# Reading a minibinder interface, mutant by mutant

The target was a cyclophilin-like domain-containing protein from Bacillaceae.

Target sequence: MENVKIKLTFNTEEVIVNMYDNSASRDFLAQLPLTVTLEDYIEKEKISILGEKLSVDTVTAESQSQRGDFAYYSPWGNIAIFYEGLADSTSDLIILGEIETGKETYESIQADFTVHILALF

Starting binder sequence: MSEFARRLLAEAARRSPEVRRLVEIVLADLRRRGLLDLPEASRREAIAFFRSPKKIRIARKIFRPDGFSDEEFERAVRTARELAERLAQ

Backbone model:
């Protein structure tokens, strides 16, 4: 079984994310390619508010996130990529995938930054 | 959720749909951070949200529902902040 992957590129760096298969991840993949600015939020994650919400009809929300999770927070309509420890208890968080390669490169970026996101079918 | 959060939401709903929506955005932040059920933390962090230029800018991006002007958003922020500060006393 092989999951769909996406590539996040910025400057000469890239991060590969393994995408899970659920309604939200499929909607996200359908919006690609995207260029977004990822903004640091409370030093635990970087987020970007999507222009269009993802469908969460068949997806069970998680109460926690982990370092390297690529997620969607439905109340705000944002994607989030976590880079520090376990997140505090949460709800309405949909895990879309997880970083496969490039986690340390991503974690080294302290400022807000622009990233290009492509699907790797 | 904390008594503070419950009262803030109830007061916001009595004001307008705009103020309610903004308070919902703030409470979703507290829920995601595990603070919504904690009386002192929910009170402190809700007020801190309204005092954070970055968080207000993010809230504006979320708040972009059809038909709302920048002036309506700014009014909602002022109203919600005043409610939170009053209820925190």

Every structure and outcome described here was predicted by a model, and none was measured in an experiment.

## Helices 2 and 4 around the target's Y41 and W76

The first mutant introduced K55→Y, I58→K and R64→N into helix 4 of the starting binder. With these substitutions included, it was predicted to fall far short of the template, meaning the best design so far. In the template, binder I58 rested against target Y41, I47 and W76, binder K55 lay against target Y41, and binder R64 only grazed the surface. The mutant could not be placed reliably on the target, so there were no new contacts to read. Burying a charge among hydrophobic side chains is costly, which made I58→K the natural suspect, although it was not tested alone.

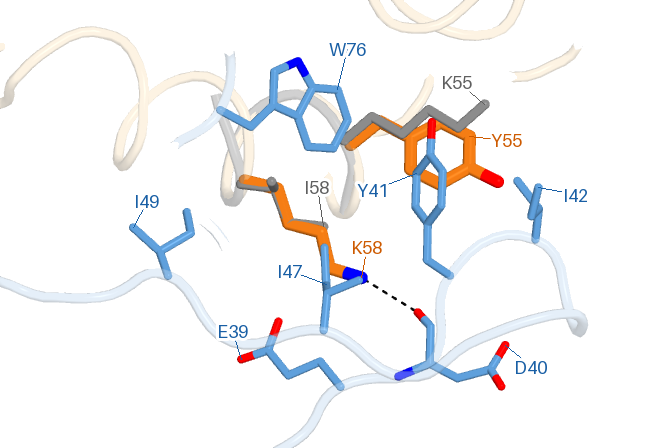
Binder I58→K and K55→Y near target Y41, I47, I49 and W76, with old side chains in gray, new ones in orange and target residues in blue. Here and below, any dashes link polar atoms that lie close in one sampled model; the discussion ignores those that don't recur across predictions.

Our model suggested that D29→V, in helix 2, severely hindered recognition of the target. Binder D29 had hydrogen-bonded to target Y41 and nestled against both that residue and target W76. Valine, whose side chain cannot form hydrogen bonds, kept only the W76 contact. The backbone hydrogen bonds linking binder I25 to target W76 and binder A28 to target Y73 also disappeared, as did a salt bridge from binder R31 to target D92. Such widespread losses implied that the aspartate helped seat the whole helix.

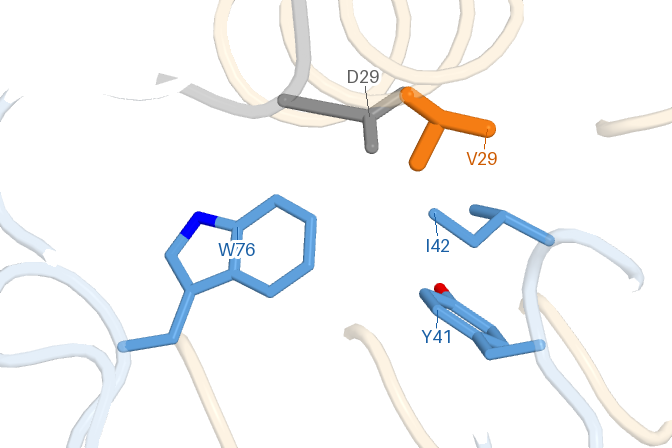
Binder D29→V beside target Y41, I42 and W76.

The mutant combining R32→Q, R33→F and F49→W was also built from the starting template, and it was predicted to be the weaker binder. Binder R32 had formed a salt bridge with target E45 while lying along target Y41, Y73 and T90. The shorter, neutral glutamine retained only Y73. Binder F33 kept the contact with target I42 and added L86, but binder W49 lost the hold that phenylalanine had on target W76. The losses at binder position 32 offered a plausible explanation, though the three effects could not be separated. None of these substitutions was kept.

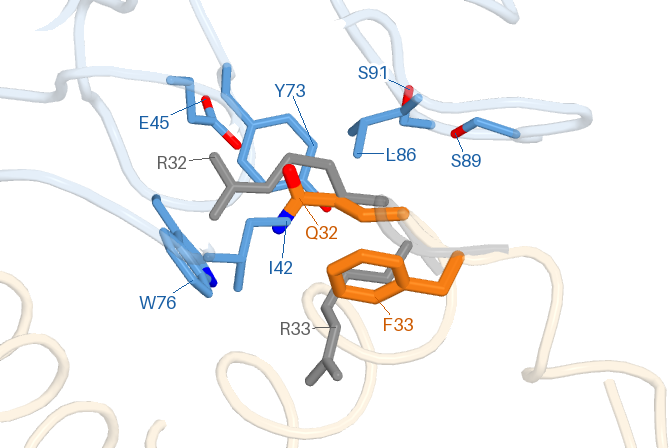
Binder R32→Q and R33→F among target I42, E45, Y73 and L86.

With A28→Q and G34→H included, the binder was expected to track the template closely. Binder Q28 preserved the backbone hydrogen bond to target Y73 and reached target P75 and W76. In the loop after helix 2, binder G34 had merely brushed target D88, whereas histidine lay against target D88, S89 and T90 and hydrogen-bonded to the backbone of the latter two. The added contacts brought no clear advantage, perhaps because polar groups must give up water to make them. The template stayed as it was.

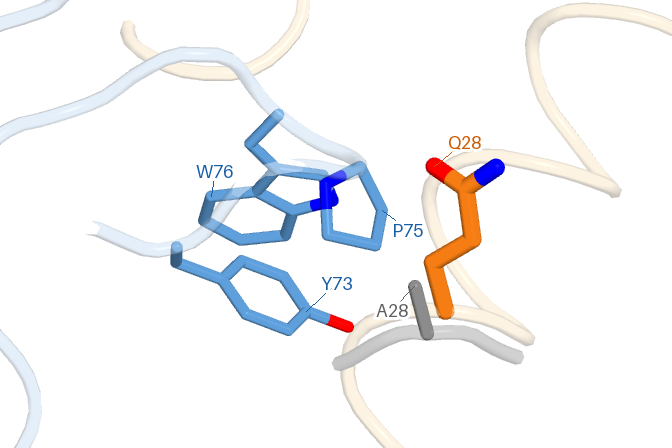
Binder A28→Q beside target Y73, P75 and W76.

## Helix 4's far end and the polar contacts

Our model suggested that P65→V enhanced recognition of the target, and this mutant became the template. Proline at this position in helix 4 had made no lasting contact, while valine settled against target G51. Glycine has no side chain, so it leaves room for a small hydrophobic group to approach the backbone. Binder D66 also gained a salt bridge with target K53, and binder R21 a hydrogen bond to the backbone of target P75, although some contacts with target Y41 and W76 were lost. Removing proline's backbone constraint may have let this end of the helix fit better.

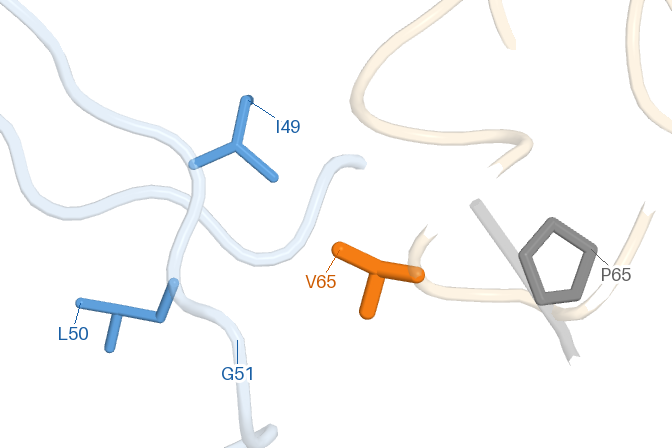
Binder P65→V near target I49, L50 and G51, with the old binder laid onto the new pose.

The R31→K mutant was built from this new template, and it was predicted to be neither stronger nor weaker. Lysine formed the same salt bridge with target D92 that arginine had, so either positive side chain appeared to serve. The binder kept R31.

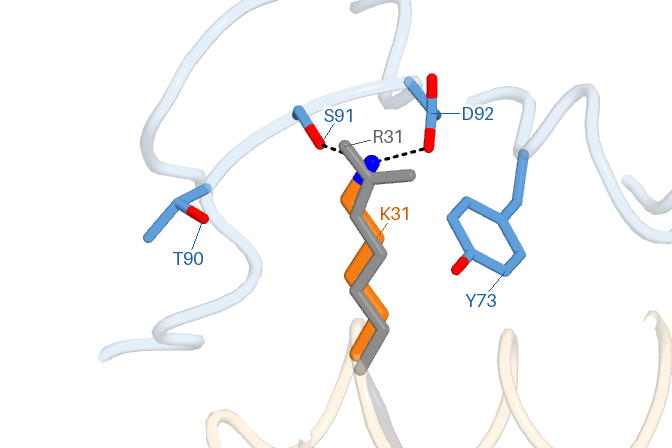
Binder R31→K near target Y73, T90, S91 and D92.

As long as it carried D29→F, K54→Q and I62→R, the binder was predicted to underperform the template by a wide margin. No dependable bound arrangement emerged, leaving only the old contacts as clues. Binder D29 had hydrogen-bonded to target Y41, binder K54 had engaged target D112 and the backbone of target D40, and binder I62 had sat against target I49 and W76. Losing the aspartate or putting a charge into that hydrophobic contact could each have been damaging. All three substitutions were discarded.

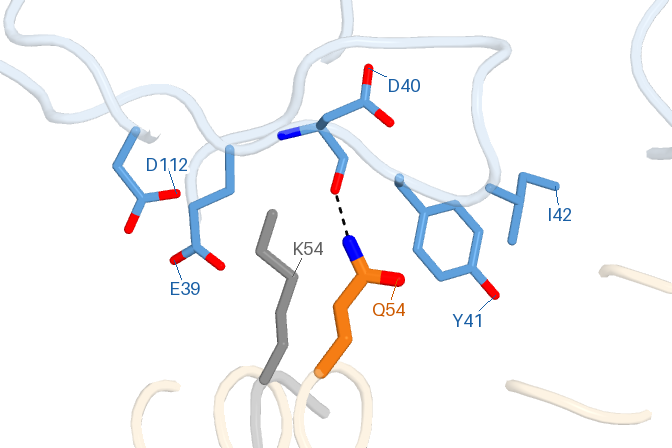
Binder K54→Q near target E39, D40 and D112.

Our model suggested that K55→N had little effect on recognition. In this template, binder K55 only skimmed target Y41, and asparagine did the same. Some packing appeared elsewhere, including binder F49 against target W76, but exchanging one marginal contact for another seemed to matter little. Lysine remained in the template.

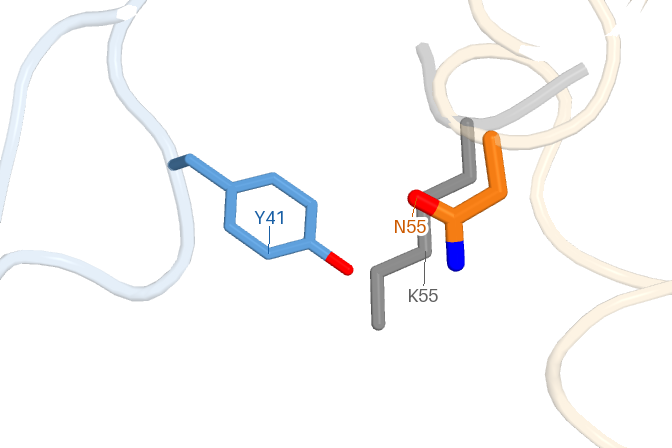
Binder K55→N beside target Y41.

## Helix 2 and the target's P75–W76 loop

D29→V was made again, now in the template carrying V65, and the mutant was predicted to be a far weaker binder. The aspartate had still held its hydrogen bond to target Y41 and its contact with target W76. With valine, the model could not settle on a placement at all. The same substitution had now been costly in two backgrounds, strengthening the inference that this small polar side chain anchored helix 2.

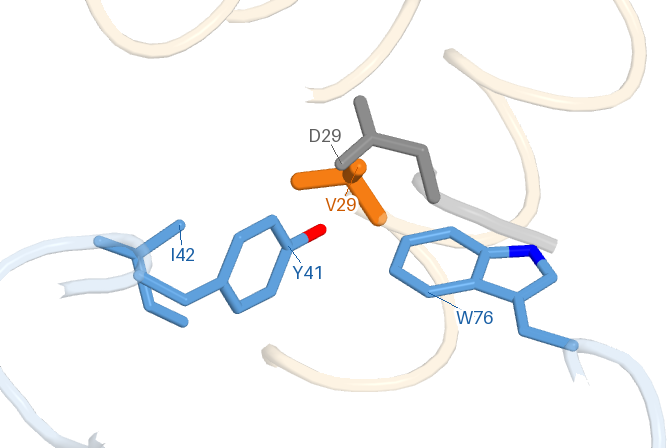
Binder D29→V with target Y41, I42 and W76.

With R21→A included, the binder was expected to perform much like the template. Binder R21 had hydrogen-bonded to the backbone of target P75, but it also sat near the positive charge of target K53. Alanine made no persistent contact, so an attraction and a repulsion vanished together and may have cancelled out. The substitution was not carried forward.

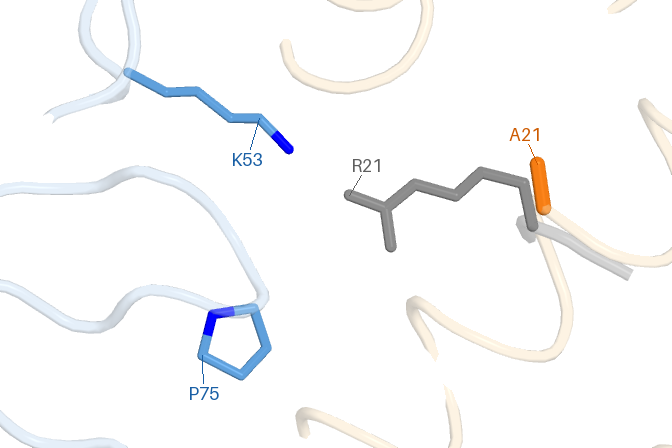
Binder R21→A near target K53 and P75.

Our model suggested that I25→L improved recognition, and leucine entered the template. Both residues lay against target W76 and shared a backbone hydrogen bond with it, so the direct contacts did not explain the gain. Leucine branches farther from the backbone and generally suits a helix better, which may have adjusted the fit. Elsewhere, binder A28, F49 and K55 gained contacts with target P75, W76 and Y41, respectively, while other contacts lapsed, including the salt bridge from binder K54 to target D112.

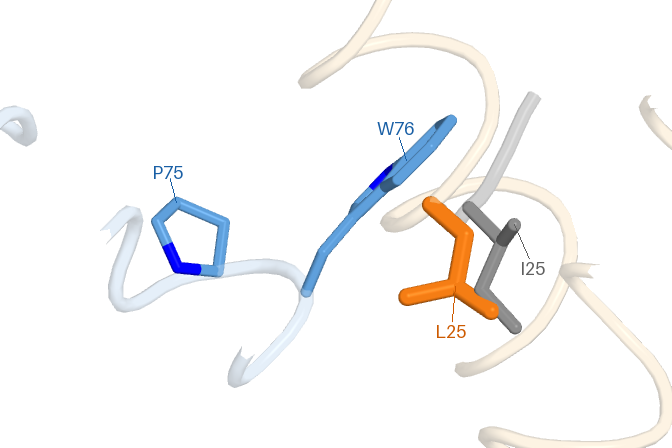
Binder I25→L beside target P75 and W76.

The V26→A mutant was built from the L25 template, and its predicted binding was about the same. Neither valine nor alanine engaged the target consistently. Successive residues in a helix point roughly 100 degrees apart, so the neighbor of an interface residue can lie outside the interface. A few contacts shifted elsewhere, and valine was retained.

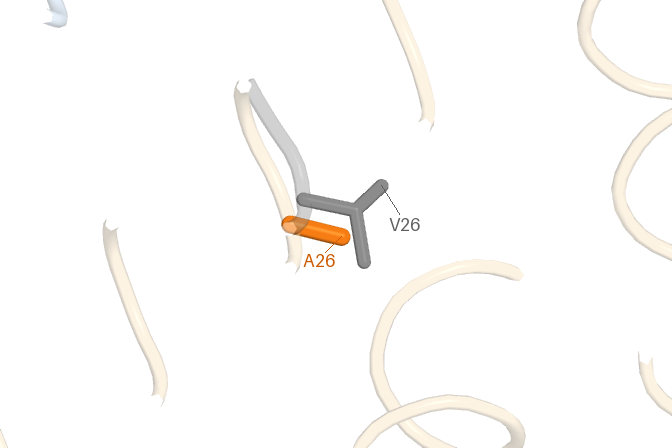
Binder V26→A, with no target residue close enough to be drawn.

## The target's strands at E39, Y41, I49 and Y73

As long as A13→E, K55→N and K61→V were included together, the binder was predicted to outbind the template, and all three were carried forward. Binder position 13, in helix 1, made no sustained contact before or after, and N55 loosened the binder's contact with target Y41. At binder position 61, lysine's salt bridge with target E39 gave way to valine resting on target I49. Exposed salt bridges often contribute little, so this hydrophobic contact was a plausible source of the gain, but no mutant isolated it.

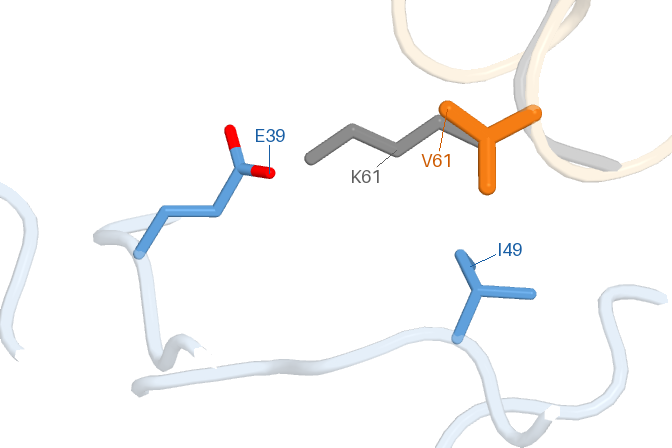
Binder K61→V near target E39 and I49.

Our model suggested that combining R21→L, A28→W and N55→L hindered recognition. Binder L21 lost the hydrogen bond to the backbone of target P75, while binder L55 gained packing against target Y41. Binder W28 lay against target P75 and W76 but gave up alanine's packing and backbone hydrogen bond with target Y73. Glutamine had preserved that bond earlier, so the position could accept some growth, but a rigid double ring may have been too much. The cause remained uncertain, and the template was unchanged.

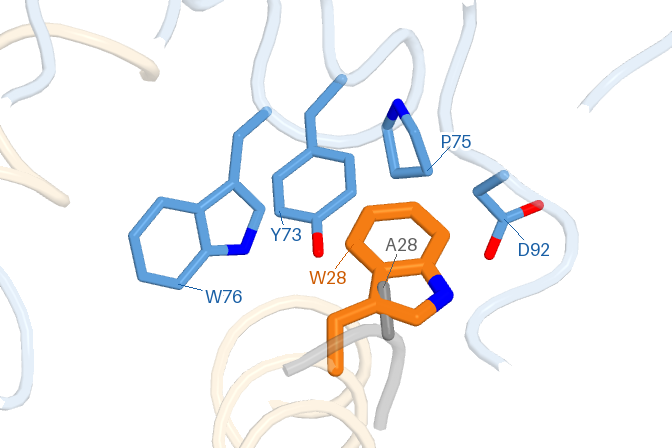
Binder A28→W among target Y73, P75, W76 and D92.

The mutant with R33→K and N55→Y was built from the same template, and it replaced that template as the stronger predicted binder. Binder K33 rested on target I42, which arginine had scarcely reached. Binder Y55 turned a glancing contact with target Y41 into packing against both Y41 and W76, as might be expected of a broad ring beside an aromatic patch. Either substitution could have contributed. Tyrosine had also occupied position 55 in the first mutant, a reminder that a poor combination does not condemn each of its members.

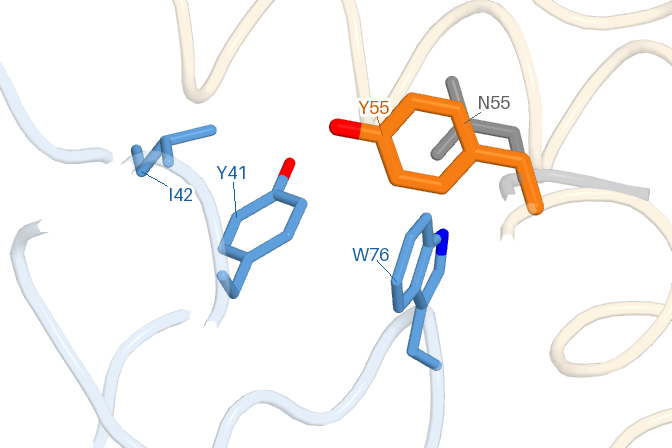
Binder N55→Y beside target Y41, I42 and W76.

With A28→L, R31→Q and R32→H included, the binder was predicted to trail far behind the template. Binder L28 met target W76 but lost the backbone hydrogen bond to target Y73, and binder Q31 kept little of arginine's contact with target T90. Binder H32 stayed against target Y41 and Y73 and hydrogen-bonded to the latter, but the salt bridge to target E45 was gone, consistent with histidine being shorter and mostly uncharged. Binder L25 also lost its backbone hydrogen bond with target W76. Together the substitutions appeared to unseat helix 2, and they were dropped.

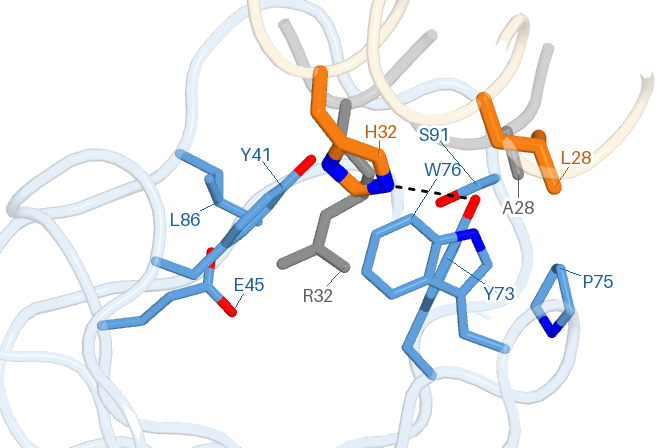
Binder R32→H and A28→L among target Y41, E45, Y73 and W76.

## The interface as a whole

The best design carried A13→E, I25→L, R33→K, K55→Y (by way of asparagine), K61→V and P65→V. It was predicted to bind far better than the starting binder, and its interface was modelled with confidence.

Final binder sequence: MSEFARRLLAEAERRSPEVRRLVELVLADLRRKGLLDLPEASRREAIAFFRSPKYIRIARVIFRVDGFSDEEFERAVRTARELAERLAQ

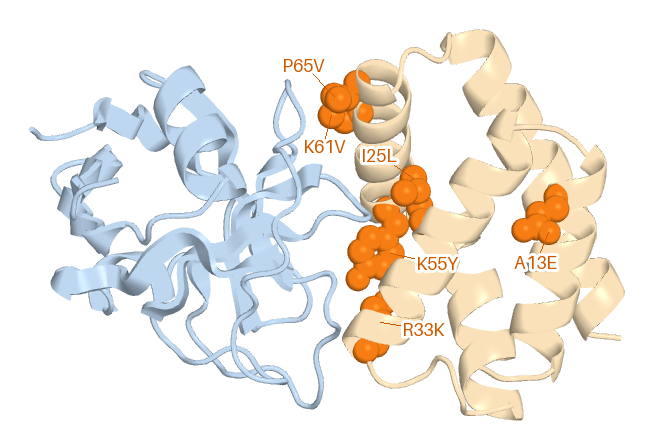
The whole final complex, with the target in pale blue, the binder in pale orange and side chains that differ from the start as orange spheres.

The predictions favored a binder that surrounded the target's aromatic Y41, Y73 and W76 with two helices. On binder helix 2, they preferred leucine to isoleucine at position 25, against target W76, and strongly favored keeping aspartate at 29 to hydrogen-bond with target Y41. Evidence from combined substitutions also supported a residue at 28 that preserved the backbone hydrogen bond to target Y73, such as alanine, and a long, positive arginine at 32 to reach target E45.

On binder helix 4, the predictions favored a largely hydrophobic face: tyrosine at 55 against target Y41 and W76, isoleucines at 58 and 62 against target I49 and W76, valine at 61 against target I49, and valine at 65 against target G51. Of these, only V65 was tested alone. Binder K54, R57 and D66 bordered this face, pairing respectively with the target's D40 backbone, E39 and K53.

Binder positions 21, 26 and 31 tolerated the single substitutions tried. The clearest change to avoid was a hydrophobic replacement for binder D29. More tentatively, the predictions disfavored positive charges at binder positions 58 and 62, bulky hydrophobic side chains at 28, and shorter neutral ones at 32.